# An antibody Fv against the toxin RelE

RelE is the toxin of a bacterial toxin–antitoxin addiction module. The site considered here spanned several strands and adjoining loops, where charged side chains lay alongside a patch of aromatic and other nonpolar ones.

RelE sequence: MKVTFAAGASGRSYFEKFIEGLSVQDRAVVLAVFKDIQDHGFDAKGCEFRPIEGKLWEIKIRAPTGGYRFFYAMFATGHIHVLHSYKKQGRKAPVKELEVARKRLREDLGHEK

Starting Fv: VH: EVQLQQSGPELVKPGASVKMSCKASGYTFTDRFMHWVKQKPGQGLEWIGYIDPDDGETKYNEKFKGKATLTSDKSSSTAYMELSSLTSEDSAVYYCARGTTMGYWGQGTLVTVSA VL: DIVMTQSPATLSVTPGDRVSLSCRASQSIDFTVHWYRQKSHESPRLLIKYASMLASGIPSRFSGSGSGSDFTLSINSVEPEDVGVYYCQNEYSDTYTFGSGTKLEIK

Predicted complex (target, then binder):
């Protein structure tokens, strides 16, 4: 599974900035799960994949201090593109987090051709 | 070797409730959704809903809201479905299935509603 | 709500035939369609996920294609063990819908 990450003007991915703000133990779990996604795709352990709307999907990861959510889209059968990351505060994604993911999807889908 | 072992068949009267179980093994129970699917005799498959065993979050097919209740128990790695106010229309085989792609299925629980 | 329409309802074939089963969504969806086979008195078995990805342990004679609203399951050489009912299933906006099914029979 090819995994790519949305990035801002600086070239540093939003995902990278997000995980640097996590505790050492939570960051380790999140990185291990993404490595397993690269190696095993949708059969990866420690996560679940949920359709949200249109091309927008969500990866759910439980870490020692809380649950994490990662919005993504499949750009091709073997390629997921991670758009936005947040720590779960309630049962559903806040509207603001969805809007960020929608915006980045529109921006990056145009570049992917 | 992911395995989903469902509880045995149920013969129940109209108006009663029934609760069935789906015991999971061979994976971390809290990692994946557990879906429930209905199949009336000689008919197709109908999605009921899912539960996330990690936090208890549920999603239901609108058709089954008020009919089905999904719960789970982390300590026993078991998912449950309760059907209420049973009628003959609820007579079916009920499957549990693991994960968003439903790659692993239980053997089914036959529910027969008979006066 | 998305309706998944499968055709034909029944398909009678000879072993060795190449067959194609159709699944059509009532609106355009990406490629979030899965295919299952259910043999008589058995649980469904996942064959194809995400329109074209072969599930683990499934023989290579099975393949899937399509995107948008038209999806196809193909069997390039039908074997007697392939008898059963084939279901397509979509995932869209956290909702899961099965098609009506195609029964595959041997003549």
């Amino acid at each position: 599974m090819k995994v790519t990450f949305a990035a801002g003007a600086s070239g540093r991915s939003y995902f990278e900035k997000f995980i640097e703000g996590l505790s050492v133990q939570d960051r380790a779990v999140v990185l291990a799960v993404f490595k397993d996604i690269q190696d095993h795709g949708f059969d990866a352990k420690g996560c679940e994949f949920r359709p949200i709307e249109g091309k927008l999907w969500e990866i759910k990861i439980r870490a020692p201090t809380g649950g994490y959510r990662f919005f993504y889209a499949m750009f091709a059968t073997g390629h997921i593109h991670v758009l936005h990351s947040y720590k779960k505060q309630g049962r559903k994604a806040p509207v603001k987090e969805l809007e960020v993911a929608r915006k980045r999807l529109r921006e990056d889908l145009g570049h992917e051709k | 070797e992911v395995q989903l072992q469902q509880s045995g068949p149920e013969l129940v009267k109209p108006g009663a409730s029934v609760k069935m179980s789906c015991k999971a093994s061979g994976y971390t129970f809290t990692d994946r959704f557990m879906h429930w699917v209905k199949q009336k005799p000689g008919q197709g498959l109908e999605w009921i809903g899912y539960i996330d065993p990690d936090d208890g979050e549920t999603k239901y097919n609108e058709k089954f809201k008020g009919k089905a209740t999904l719960t789970s128990d982390k300590s026993s790695s078991t998912a449950y479905m309760e059907l209420s106010s049973l009628t003959s229309e609820d007579s079916a085989v009920y499957y549990c299935a693991r994960g968003t792609t439903m790659g692993y299925w239980g053997q089914g629980t036959l529910v027969t509603v008979s006066a | 709500d998305i309706v998944m329409t499968q055709s034909p309802a029944t398909l009678s074939v000879t072993p060795g035939d190449r067959v194609s089963l159709s699944c059509r969504a009532s609106q355009s969806i990406d490629f979030t369609v899965h295919w299952y086979r259910q043999k008589s008195h058995e649980s469904p078995r996942l064959l194809i996920k995400y329109a074209s990805m072969l599930a683990s342990g499934i023989p290579s004679r099975f393949s899937g294609s399509g995107s948008g609203s038209d999806f196809t399951l193909s069997i390039n050489s039908v074997e007697p063990e392939d008898v059963g009912v084939y279901y397509c299933q979509n995932e869209y906006s956290d909702t899961y819908t099965f098609g009506s099914g195609t029964k595959l029979e041997i003549k």

All structures and outcomes described here were predicted by computation, and none was checked by experiment. Antibody residues are marked VH or VL, unmarked residues belong to RelE, and numbering is sequential along each chain. Each round was compared with the template, the best design up to that point.

## Around Arg50

In round 1, VH Tyr50 to Trp, in CDR-H2, gave a far poorer predicted binder. The tyrosine had only grazed Arg50, and the variant could not be placed on RelE with confidence. The larger indole may have lacked room.

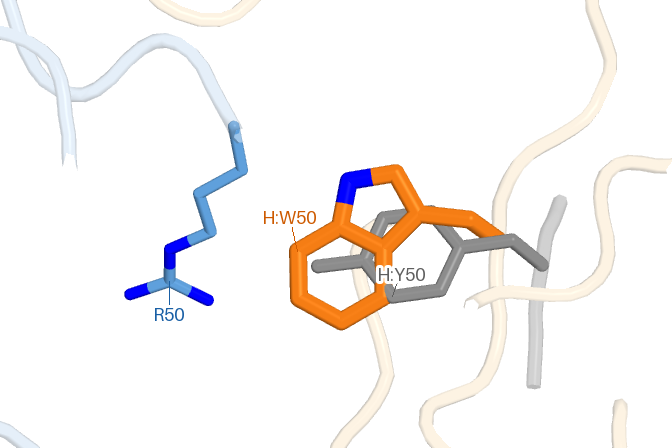
VH Tyr50 to Trp near Arg50, with the old side chain gray, the new one orange and RelE residues blue. The close-ups each come from a single predicted structure, whose polar contacts are dashed; the description keeps to bonds found in a majority of the models.

Round 2 changed VL Asp94 to Gly in CDR-L3 and was predicted to diminish binding. The aspartate had rested against Arg50 and shared a backbone hydrogen bond with Pro51, whereas glycine scarcely reached Pro51. Removing the side chain probably both cost packing and loosened the loop.

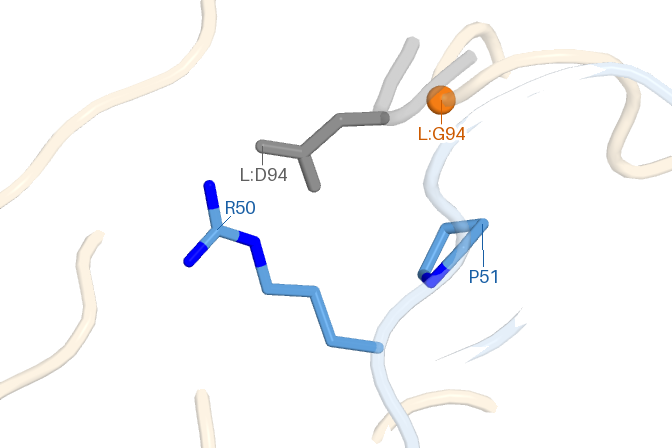
VL Asp94 to Gly, with Arg50 and Pro51.

## CDR-H1 and the Gly46 loop

Round 3 combined VH Asp31 to Gly in CDR-H1 with VH Gly99 to Val in CDR-H3, and the variant was predicted to bind far worse. VH Asp31 had packed against Gly46 and hydrogen-bonded to its backbone, while VH Gly99 had brushed Glu48. No reliable complex emerged, and neither substitution could be blamed alone.

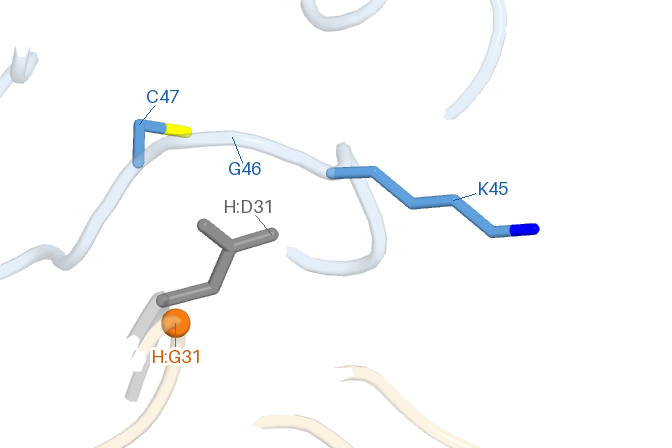
VH Asp31 to Gly, with Lys45, Gly46 and Cys47.

VH Arg32 to Lys, in round 4, was predicted to boost binding greatly and entered the template. Arginine had formed a salt bridge with Glu48 and hydrogen bonds to the backbone of Phe42 and Ala44. Lysine still lay against Glu48, without the salt bridge, and bonded to the backbone of Ala44 and Cys47; VH Thr100 also gained packing against Phe49. The compact ammonium group may have fitted the loop's carbonyls better than the broad guanidinium.

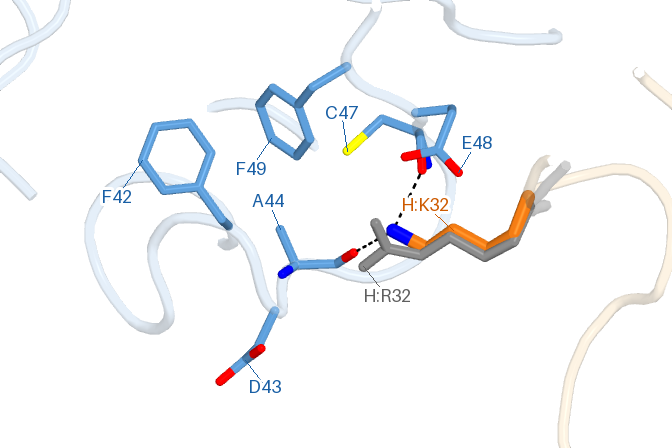
VH Arg32 to Lys, with Phe42, Ala44, Cys47 and Glu48.

## The Trp57 patch and its surroundings

Round 5 paired VH Thr30 to Leu in CDR-H1 with VL Tyr50 to Met in CDR-L2, producing a better predicted binder that became the template. Leucine leaned on Arg62, where threonine had made no lasting contact. Flexible, nonpolar methionine kept the tyrosine's partners, Phe42, Trp57 and Met74. Meanwhile, VH Asp31 lost its hydrogen bond to Gly46 and took over the Arg62 salt bridge from VH Asp54. Either substitution, or both, could have supplied the gain.

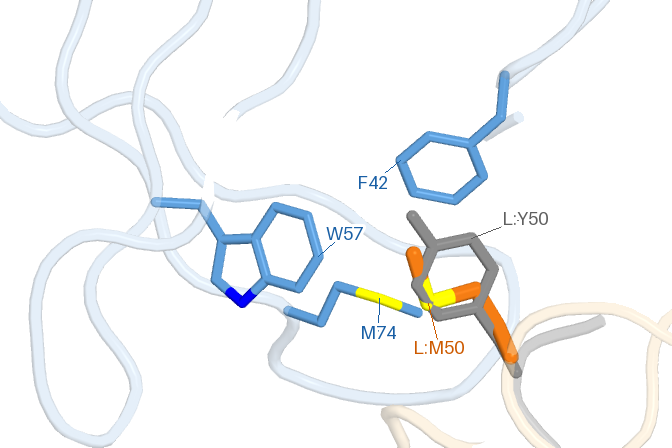
VL Tyr50 to Met, with Phe42, Trp57 and Met74.

In round 6, VL Ser52 to Asn in CDR-L2 left predicted binding about the same and was not kept. Asparagine met Thr77 more fully than serine had, suggesting that extra packing there counted for little.

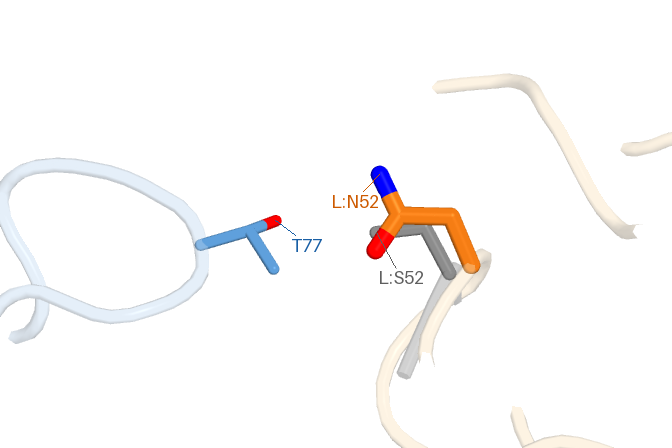
VL Ser52 to Asn beside Thr77.

With VL Thr32 to Asp in CDR-L1, the round 7 variant was predicted to bind better and became the template. Aspartate preserved the packing against Trp57 and added a hydrogen bond to it. A carboxylate is a good acceptor for the indole NH, which plausibly explained the gain, although VL Asp94 traded its backbone bond with Pro51 for packing.

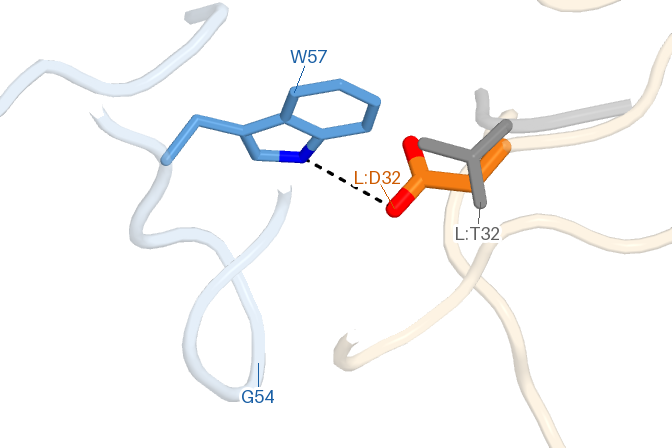
VL Thr32 to Asp, with Gly54 and Trp57.

## From the Gly46 loop to Lys60 and Arg62

Round 8, VH Gly99 to Ser, made little difference to predicted binding, and the template stood. Serine turned a marginal contact with Glu48 into a hydrogen bond, but VH Lys32 no longer packed against Cys47, possibly offsetting it.

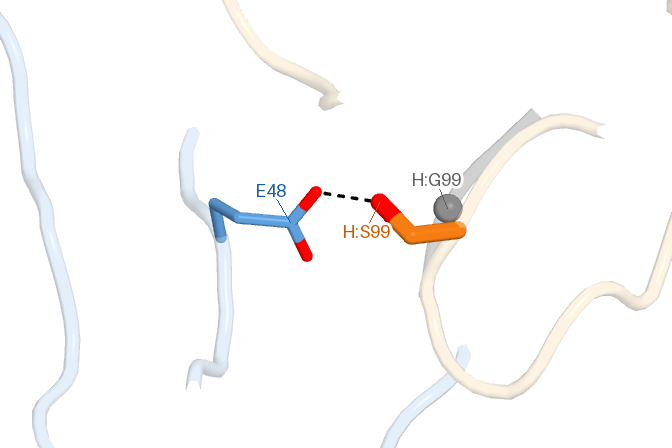
VH Gly99 to Ser beside Glu48.

Together, VH Asp31 to Thr and VH Tyr50 to Asp were predicted to diminish binding in round 9. Threonine stayed against Gly46 but could not form the Arg62 salt bridge. VH Tyr50 had by now acquired a hydrogen bond to Arg50, whereas the shorter aspartate made no stable contact despite its complementary charge. Either loss may have mattered.

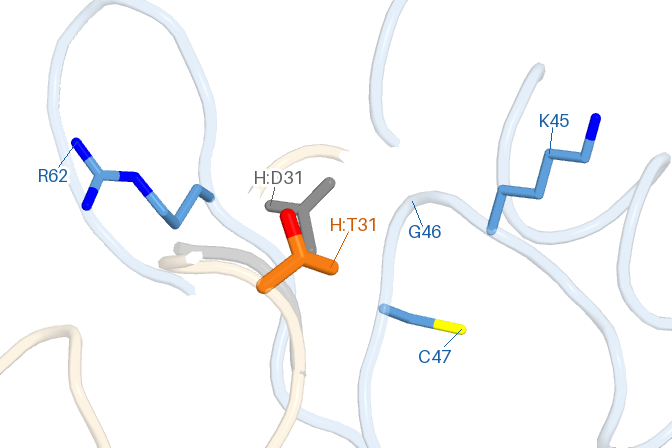
VH Asp31 to Thr, with Lys45, Gly46, Cys47 and Arg62.

Round 10 joined VH Asp31 to Arg with VL Met53 to Gln in CDR-L2 and yielded a poorer predicted binder. Arginine retained the Gly46 contact but forfeited the bridge to Arg62. Glutamine kept methionine's packing against Phe42, lost that against Thr77, and hydrogen-bonded to the backbone of His40 and Phe42. The charge reversal was a plausible cause, though it was not tested alone.

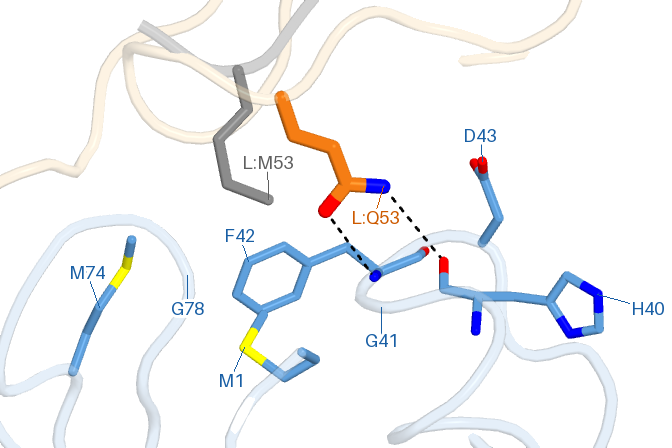
VL Met53 to Gln, with His40, Phe42 and neighboring RelE residues.

Round 11 tested VH Asp31 to Gly by itself, and the design was predicted to bind far worse. The Gly46 packing and Arg62 salt bridge gave way to faint contacts with Cys47 and Glu48, and new contacts between VH Tyr27 and Lys45 did not compensate. Added backbone flexibility may have compounded the loss.

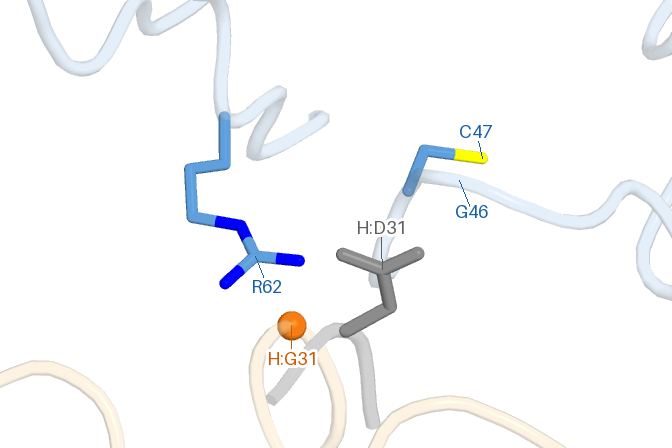
VH Asp31 to Gly, with Gly46, Cys47 and Arg62.

VH Lys32 to Tyr made a much poorer predicted binder in round 12. Lysine had bonded to the backbone of Ala44 and Cys47, while the variant had no dependable binding geometry. As with arginine, a broader side chain seemed less suited to this loop, and tyrosine also lacked the positive charge.

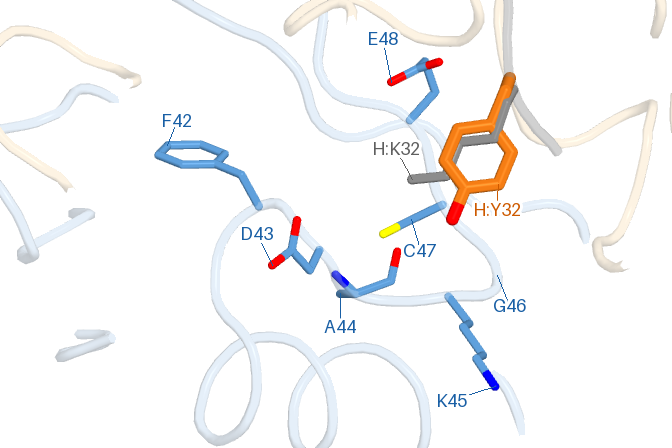
VH Lys32 to Tyr, laid onto the earlier design's pose, with Phe42 through Glu48.

In round 13, VH Asp54 to Arg in CDR-H2 was predicted to diminish binding. Aspartate had packed against Lys60 and Arg62 and formed a salt bridge with Lys60. Arginine only skimmed Ile61 and Arg62, and VH Asp55 lost its bridge to Lys88. This basic surface probably repelled the new positive charge.

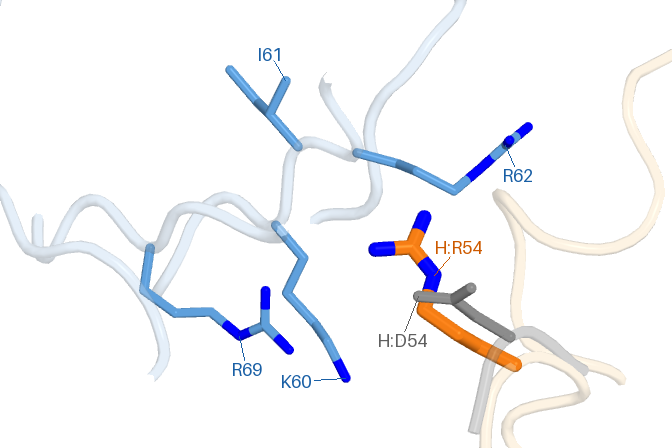
VH Asp54 to Arg, with Lys60, Ile61, Arg62 and Arg69.

## The antibody loops around Gly54 and Trp57

Round 14 changed VL Tyr92 to Phe in CDR-L3, with essentially unchanged predicted binding and no change of template. Both rings lay against Gly54, so the hydroxyl appeared dispensable.

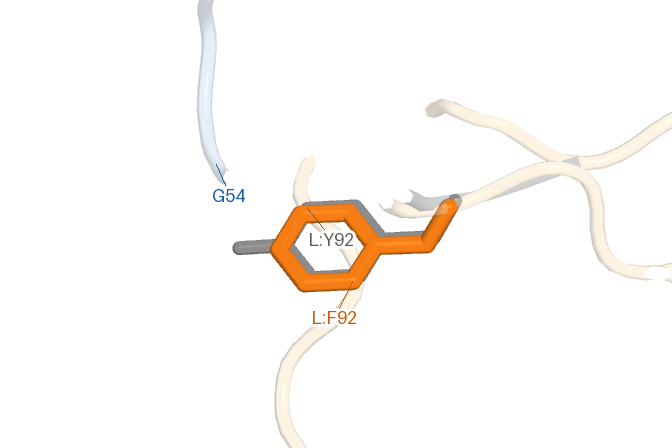
VL Tyr92 to Phe beside Gly54.

Carrying VL Phe31 to Arg in CDR-L1 and VL Glu91 to Gln in CDR-L3, the round 15 variant was predicted to bind about as well as the template and was not adopted. Arginine preserved the packing against Met74 and Ala76, presumably through its aliphatic stem, while bringing a like charge near Lys55. Glutamine, like glutamate, contacted Pro51 and Trp57. Opposing effects could not be excluded.

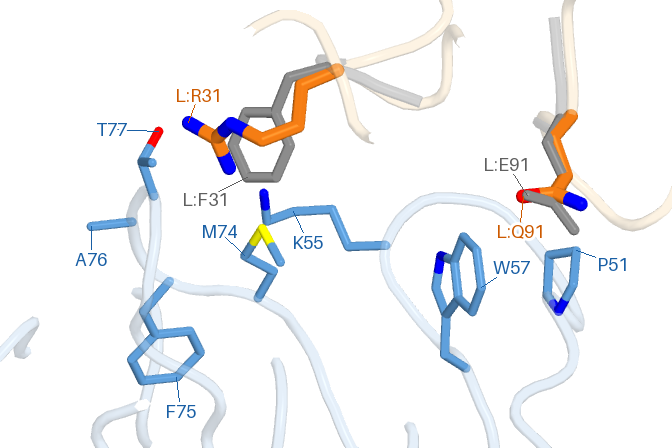
VL Phe31 to Arg and VL Glu91 to Gln, with Pro51, Lys55, Trp57, Met74 and Ala76.

In round 16, VH Thr100 to Trp in CDR-H3 and VL Ser56 to His in CDR-L2 gave a poorer predicted binder. Threonine had packed against Phe42 and Phe49 and hydrogen-bonded to Glu48. Tryptophan extended the packing to Glu48 and Trp57 and bonded to Glu48 through its own backbone, while histidine, like serine, hardly reached Asp43. However, VL Met50 lost its packing against Phe42, and VH Lys32 its packing against Cys47. The indole may have crowded its neighbors, but its effect was not isolated.

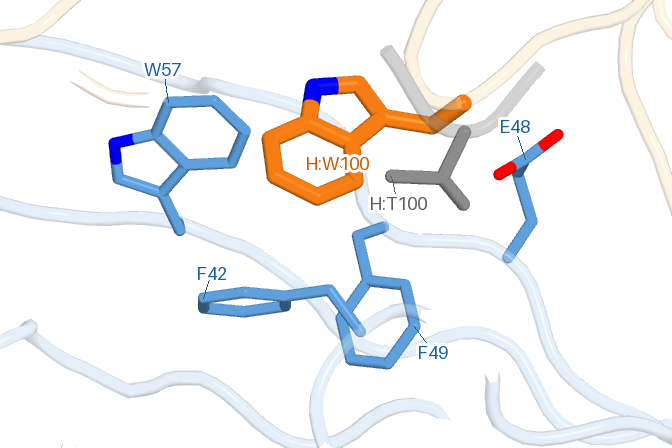
VH Thr100 to Trp, with Phe42, Glu48, Phe49 and Trp57.

## The interface as a whole

The best design was the template from round 7, carrying VH Thr30 to Leu, VH Arg32 to Lys, VL Thr32 to Asp and VL Tyr50 to Met. It was a far better predicted binder than the starting Fv, with a confidently modelled interface.

Final Fv: VH: EVQLQQSGPELVKPGASVKMSCKASGYTFLDKFMHWVKQKPGQGLEWIGYIDPDDGETKYNEKFKGKATLTSDKSSSTAYMELSSLTSEDSAVYYCARGTTMGYWGQGTLVTVSA VL: DIVMTQSPATLSVTPGDRVSLSCRASQSIDFDVHWYRQKSHESPRLLIKMASMLASGIPSRFSGSGSGSDFTLSINSVEPEDVGVYYCQNEYSDTYTFGSGTKLEIK

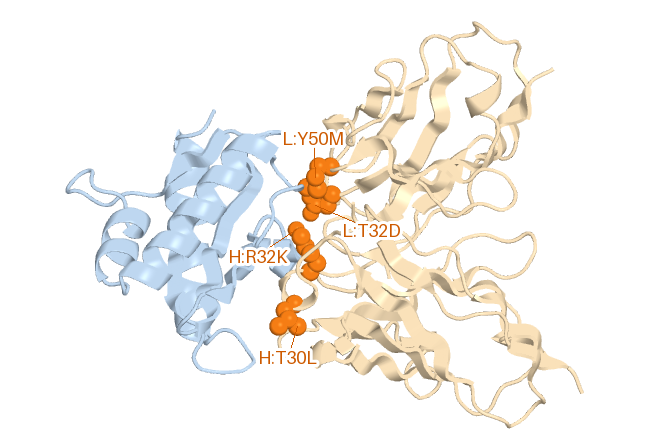
The final complex, with RelE pale blue, the Fv pale orange and side chains that differ from the start as orange spheres.

The predictions favored lysine at VH 32, bonding to the backbone of Ala44 and Cys47, and aspartate at VL 32, accepting a hydrogen bond from Trp57. They also favored aspartates at VH 31 and VH 54, facing Arg62 and Lys60, and at VL 94, beside Arg50 and Pro51. Leucine at VH 30 and methionine at VL 50 were favored as a pair, providing nonpolar packing against Arg62 and the Phe42, Trp57 and Met74 patch, respectively. Conservative changes at VL 52 and VL 92 were tolerated.

The predictions argued against glycine at VH 31 or VL 94, arginine at VH 54, tyrosine at VH 32, and tryptophan at VH 50 or, less certainly, VH 100. Overall, they favored acidic groups opposite RelE's basic residues and hydrogen-bonding side chains of a size that fitted, since added contacts alone did not reliably improve predicted binding.